Mutating a minibinder against a RUN domain

The binder covers a patch of helices and loops on a RUN domain-containing protein from jawed vertebrates (Gnathostomata). The patch is rich in lysines, and one loop presents a phenylalanine beside a leucine. The binder, 63 residues long, meets this surface with its second helix.

Target sequence: MEVSVGESQIQRIIRDLKDAISELNREHKENGEPITDDNTNLYKCCLKLEYLLQFDQKEKTTFLGSRKDYWDYFCNCLAKVKGANDGIRFVKSIPELKTSLGKGRAFIRYSLVHQRLADTVQQCLMNEKLTSDWYYARSPLLKSHLGSDIVDHLYELNEVQFDLASRGHDLDATWPTFAR

Starting binder: QISREEYEMLMEIIKMLMRFFKAMAASTSDPDEKDYAEEMLHDLEDLREEIDNKYEEEQEESQ

The two are predicted to dock like this:
Amino acid sequence: MEVSVGESQIQRIIRDLKDAISELNREHKENGEPITDDNTNLYKCCLKLEYLLQFDQKEKTTFLGSRKDYWDYFCNCLAKVKGANDGIRFVKSIPELKTSLGKGRAFIRYSLVHQRLADTVQQCLMNEKLTSDWYYARSPLLKSHLGSDIVDHLYELNEVQFDLASRGHDLDATWPTFAR
Amino acid sequence: QISREEYEMLMEIIKMLMRFFKAMAASTSDPDEKDYAEEMLHDLEDLREEIDNKYEEEQEESQ
Repeated sequence: MEVSVGESQIQRIIRDLKDAISELNREHKENGEPITDDNTNLYKCCLKLEYLLQFDQKEKTTFLGSRKDYWDYFCNCLAKVKGANDGIRFVKSIPELKTSLGKGRAFIRYSLVHQRLADTVQQCLMNEKLTSDWYYARSPLLKSHLGSDIVDHLYELNEVQFDLASRGHDLDATWPTFAR
Repeated sequence: QISREEYEMLMEIIKMLMRFFKAMAASTSDPDEKDYAEEMLHDLEDLREEIDNKYEEEQEESQ
């Protein structure tokens, strides 16, 4: 596969992420109300961010053969970061979550509610050694200009309030969505 | 398909390994060794949870 094709796709996904974030900001400022789980732009934002966090991720498994995902990457990155453990402890306390991916989704939602998502991702990307253990070179997380763009977009979410249910959604299966 | 005795033995082994790697992480001056110990602790916590989930599922199925 050519590098230029893959990079073009990644830059489009980053653009889609930015657009979803911009719409969330607009809706929040115009309505003055927190963003909730029925918001289509929240769904798009989560899907695009997850795509970026999974792109060219190295295959890792637990001792019993279950797939690891970006949740495990976050846990390893944040283990040594003072004050970064509240979200991880919260997600670990949710007994309904059975998979790495579901825990990752819960952690993103926690981070949105607490306006810590951009700081969290920035802290993880600063650990270049650990990030390279989890991602191949084509990952946007290992390209400083793309990683910086992602973090900058995520910082815009710090002005948005979120009211997301901590339980009641099957995050092991999918992001919350409402069919119409 | 693990017995209660096998489950309890696995939990004690995991507990001992976690104690070992906690001590390694606390005492080492080698940042690579510290990273390794912390990664192992995370993996052992995941293993404990997976064994708990599998054991609980088997107990519910046998009613």

All structures here are modeled, so every effect on binding is a prediction, not a measurement. Each round mutates the reference, meaning the best design so far, and is judged against it.

1. What does L17M do, given that the binder's Leu17, in the first helix, has no lasting contact with the target? The mutation is predicted to be harmless but brings no gain, so the reference stands. Met17 also stays clear of the target, which probably explains the lack of effect.

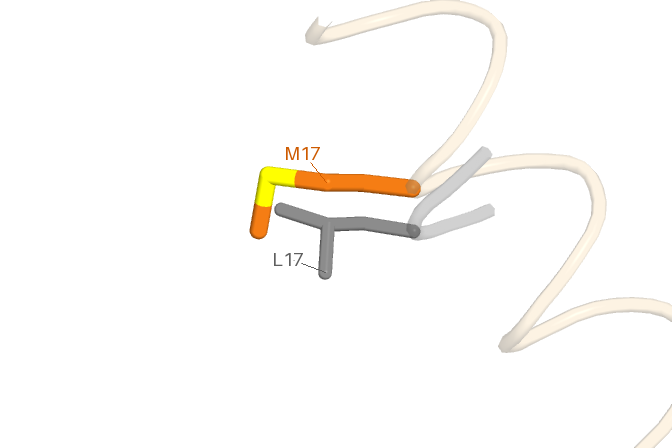
L17M, with the old side chain in gray and the new in orange; target residues, blue in close-ups, are too distant to appear here. Only one of the repeated predictions is pictured each time, with dashes for its possible hydrogen bonds; a bond that most other predictions lack is treated as absent in the text.

2. The binder's Asp43, in the second helix, rests against target Phe63 and forms a salt bridge with Lys68. Can D43E do the same job? It is computed to be unfavorable, and Asp43 stays. The model cannot place this variant reliably, so its contacts offer no explanation. Since the charge is preserved, side-chain length may be what matters.

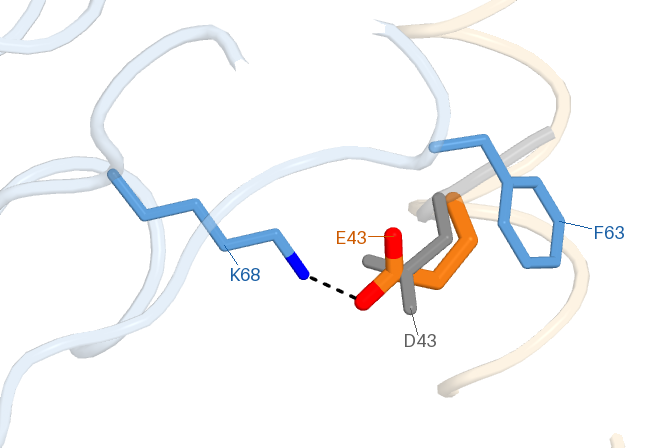
D43E with target Phe63 and Lys68.

3. What about D43A/E45Y, which replaces that same aspartate along with Glu45, the binder's salt-bridge partner for target Lys92? The pair is predicted to be harmful and is dropped. Again no trustworthy bound arrangement emerges. Removing two acids that face lysines is a plausible cause, but neither mutation can be blamed alone.

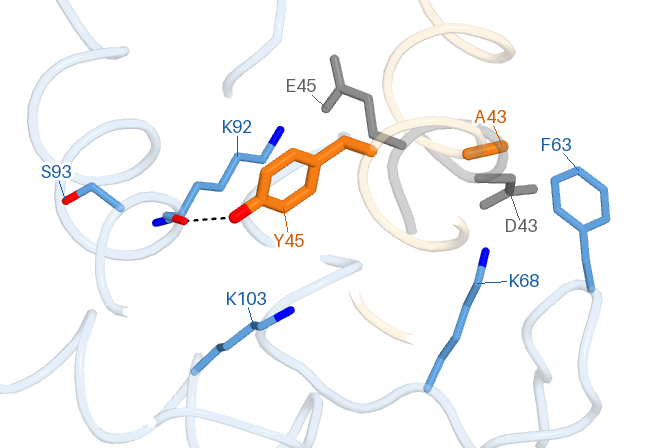
D43A/E45Y with target Phe63, Lys68, Lys92, Ser93 and Lys103.

4. How does E45D fare, shortening the acid that pairs with target Lys92? This mutation is computed to be favorable and enters the reference. Asp45 keeps the salt bridge. The contacts alone do not explain the gain, though a shorter side chain may give up less freedom when it pairs.

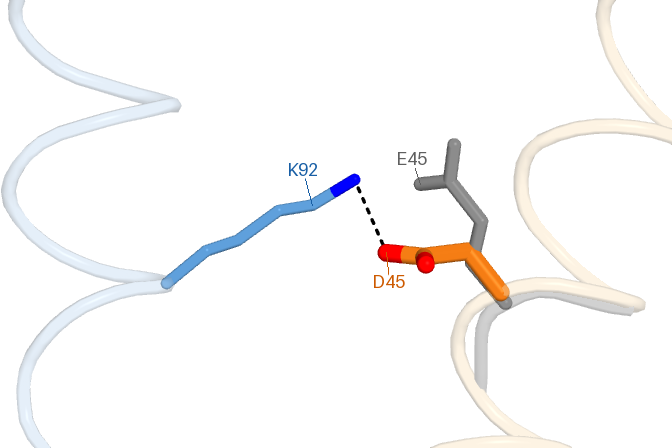
E45D with target Lys92.

5. In the reference, the binder's Leu44 lies against target Phe63. What follows from L44Y? The tyrosine is predicted to be helpful and is carried forward. Tyr44 also meets Phe63, while the binder's Met40 loses its contact with that ring. A broad aromatic side chain may suit the phenylalanine better than leucine does.

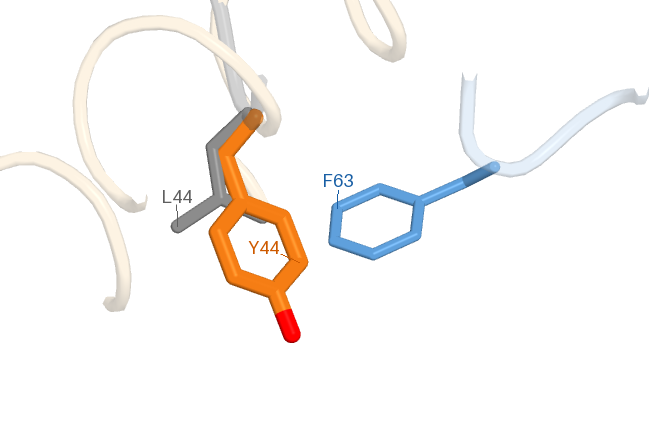
L44Y with target Phe63.

6. Does R19A matter, when the binder's Arg19, in the first helix, has no regular partner on the target? It is computed to be neutral and is not kept. Ala19 has no partner either, so this positive charge is probably too far from the target's lysines to count.

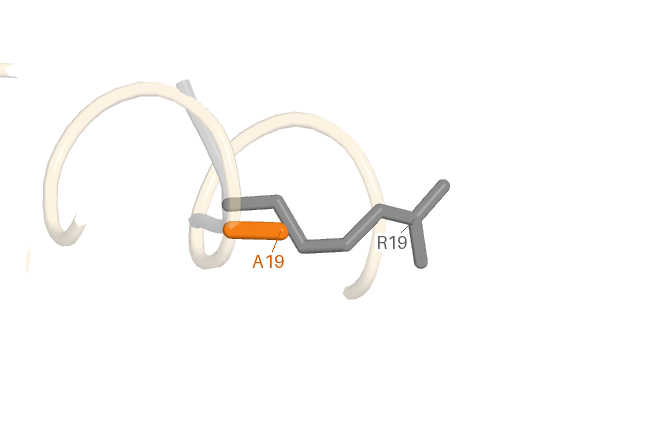
R19A, with no target residue near enough to draw.

7. The binder's Asn53 leans on target Lys98 and hydrogen-bonds to it. What happens with N53T, another small polar residue? The swap is predicted to be harmful, so Asn53 remains. Thr53 only grazes Lys98, and the hydrogen bond is gone. Its hydroxyl probably cannot reach as far as the asparagine amide.

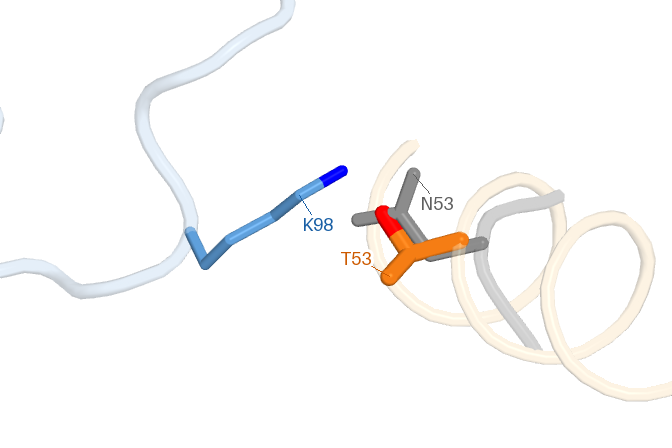
N53T with target Lys98.

8. What is the effect of E38H, where the binder's Glu38 touches target Ala79? Histidine is computed to be favorable here and joins the reference. His38 lies against both Ala79 and Lys80 of the target. Its flat ring seems to cover more of this surface, suggesting that shape can outweigh negative charge even near a lysine.

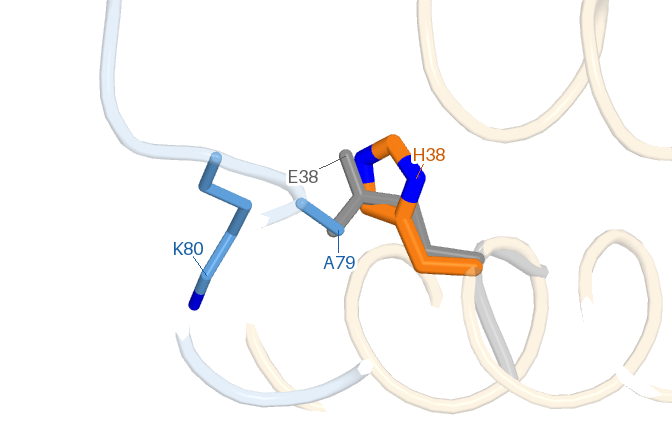
E38H with target Ala79 and Lys80.

9. The binder's Lys34 sits against target Lys80, and its Asp35 forms a salt bridge with that same lysine. How does K34E/D35Q turn out? Together the mutations are predicted to be helpful, and both are kept. Glu34 still touches Lys80, Gln35 trades the salt bridge for a hydrogen bond to the backbone of target Asn76, and the binder's Glu39 regains a contact with Asn76 seen in the starting design. Relief of repulsion between lysines and a closer fit at Asn76 may both contribute, but their shares cannot be separated.

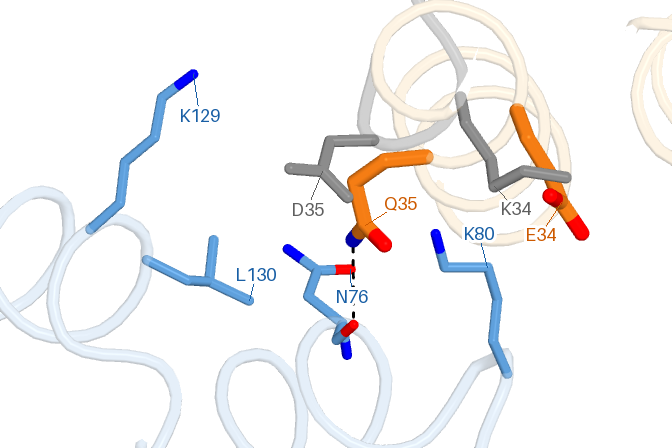
K34E/D35Q with target Asn76, Lys80, Lys129 and Leu130.

10. The binder's Glu49 forms a salt bridge with target Lys103. What does shortening it through E49D do? The change is computed to be neutral, and the reference keeps Glu49. Asp49 holds the bridge, and the binder's His42 picks up contact with target Asp72. Lys103 apparently accommodates an acid of either length.

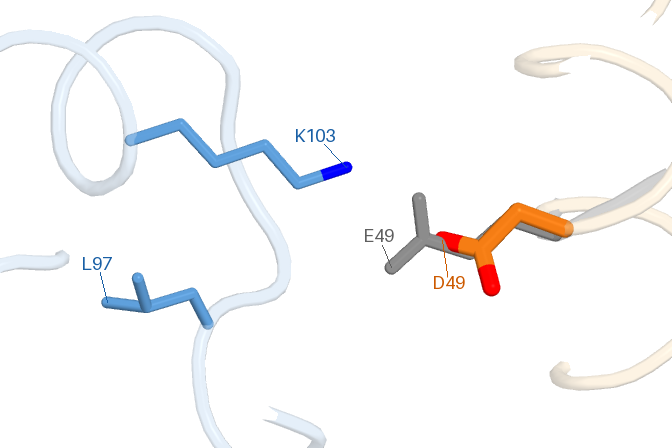
E49D with target Leu97 and Lys103.

11. What comes of K54Y, given that the binder's Lys54 lies along target Leu64? It is predicted to be harmless, with no advantage, and is left behind. Tyr54 makes no persistent contact with the target, suggesting that the lysine's contact with Leu64 contributes little.

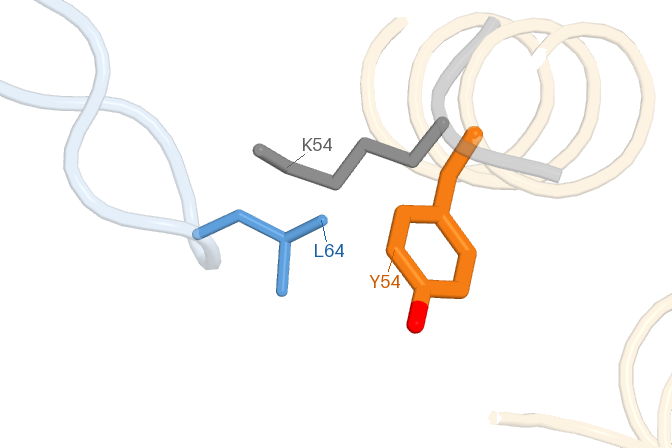
K54Y with target Leu64.

12. How does the design respond to Y44K, which replaces the binder's ring against target Phe63 with a long, charged chain? The result is computed to be unfavorable, and Tyr44 is retained. Lys44 fails to settle on the target, and the binder's Asp43 also loses touch with Phe63. Leucine and tyrosine both offer that ring a nonpolar surface, which lysine probably supplies less well.

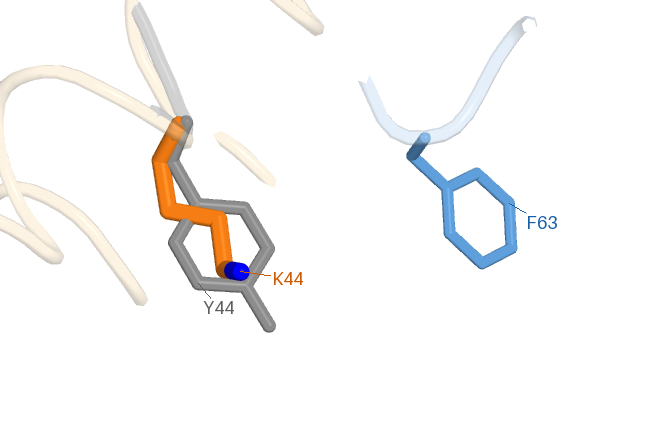
Y44K with target Phe63.

13. The binder's Glu39 touches target Asn76, and its Tyr44 touches Phe63. What if E39L/Y44F makes both less polar? This combination is predicted to be harmful and is discarded. Leu39 and Phe44 keep the same partners, so the contacts leave the loss unexplained. The missing tyrosine hydroxyl, the new leucine or both could be responsible.

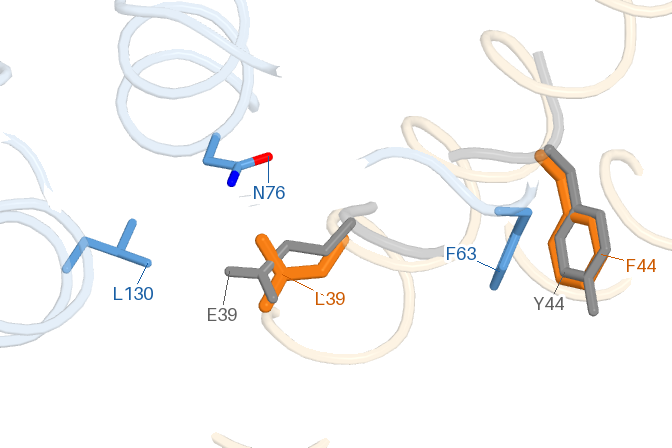
E39L/Y44F with target Phe63, Asn76 and Leu130.

14. E39I/E61A changes the same neighbor of target Asn76, along with the binder's Glu61, which has no stable target contact. Where does that leave the design? The pair is computed to be neutral and is not adopted. Ile39 touches Asn76, Ala61 stays free, and the binder's Gln35 exchanges its bond to the Asn76 backbone for contact with target Leu130. Position 39 seems able to take a nonpolar residue. That casts some suspicion on Y44F in round 13, although leucine and isoleucine differ in shape and neither is tested alone.

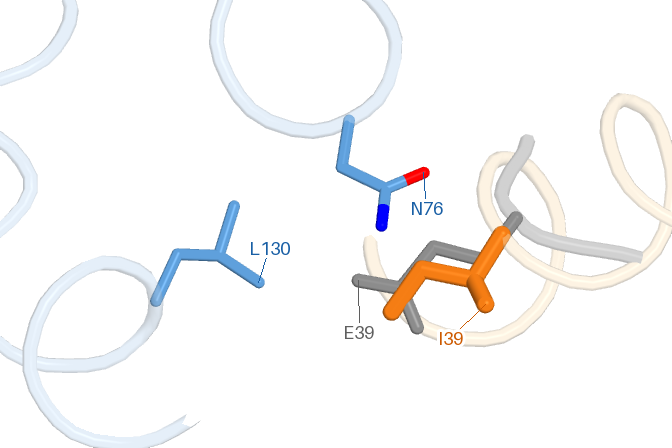
E39I with target Asn76 and Leu130.

15. What does E34Q do by taking the charge off the binder's Glu34, next to target Lys80? It is predicted to be harmless but no better, so Glu34 stays. Gln34 keeps the contact. A negative charge appears unnecessary here, so any contribution from this position in round 9 more likely comes from removing the lysine.

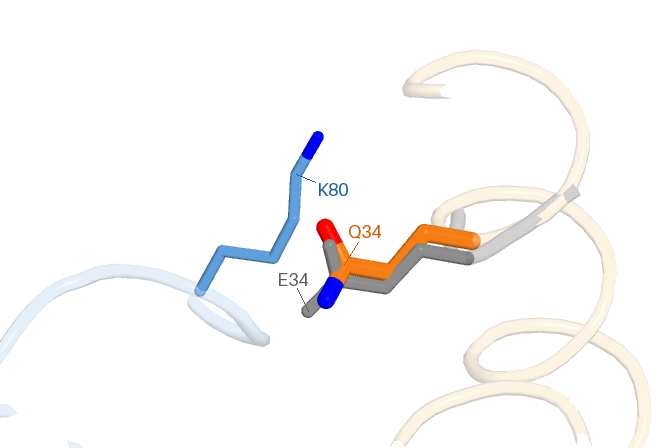
E34Q with target Lys80.

16. How does K54P fare, at the binder's second-helix lysine that touches target Leu64? Proline is computed to be unfavorable, and the reference is unchanged. Pro54 has no lasting target contact, and the binder's Asn53 loses its hydrogen bond to target Lys98. Tyrosine gives up the Leu64 contact without penalty, so the likelier cause is the backbone: proline lacks the amide hydrogen that a helix uses and may displace its neighbor.

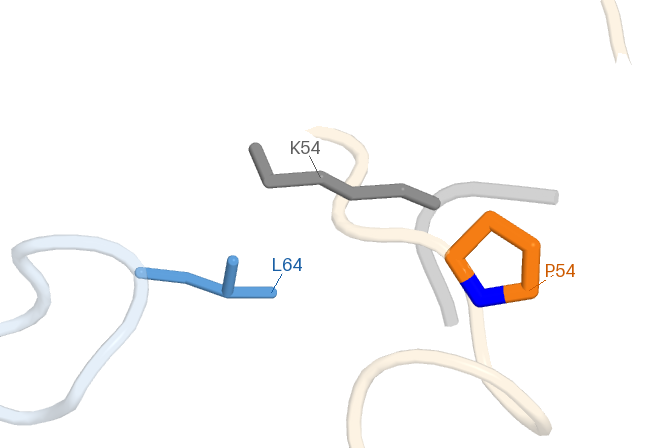
K54P with target Leu64.

The best design is the reference from round 9, carrying K34E/D35Q/E38H/L44Y/E45D. It is predicted to be a far better binder than the starting design, and its interface is modeled with confidence.

Final binder: QISREEYEMLMEIIKMLMRFFKAMAASTSDPDEEQYAHEMLHDYDDLREEIDNKYEEEQEESQ

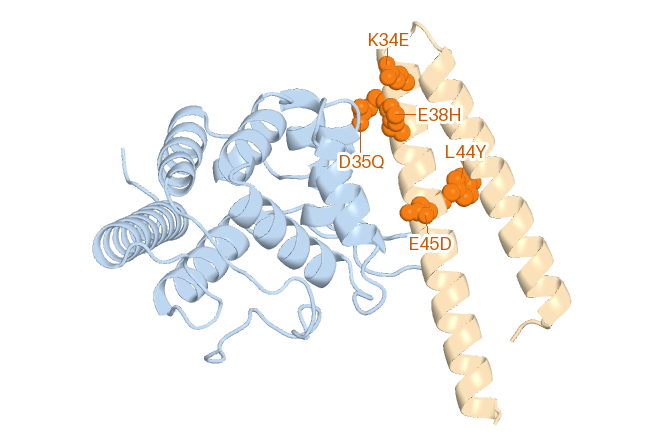
The final complex, with the target in pale blue, the binder in pale orange and the side chains that differ from the start as orange spheres.

Against this target, the predictions favor a helix that offers acids to the lysines and nonpolar surface to the Phe63 loop. The binder's Asp43, Asp45 and Glu49 pair with target Lys68, Lys92 and Lys103, respectively. Aspartate is preferred to glutamate at 43 and 45, while either serves at 49. Tyrosine is the favored partner for Phe63 at position 44, and Asn53 supplies a hydrogen bond to target Lys98.

Near target Asn76, Ala79 and Lys80, the models favor histidine at binder position 38, and Gln35 combined with glutamate or glutamine at 34. Other modeled contacts are untested by mutation: the binder's Leu47 covers Phe63 and Leu64, its Glu50 hydrogen-bonds to Thr62 and Ser66, and its His42 does so to Asp72 and Lys92.

The predictions argue against removing the acids at binder positions 43 and 45 together, lysine at 44, Leu39 combined with Phe44, threonine at 53 and proline at 54.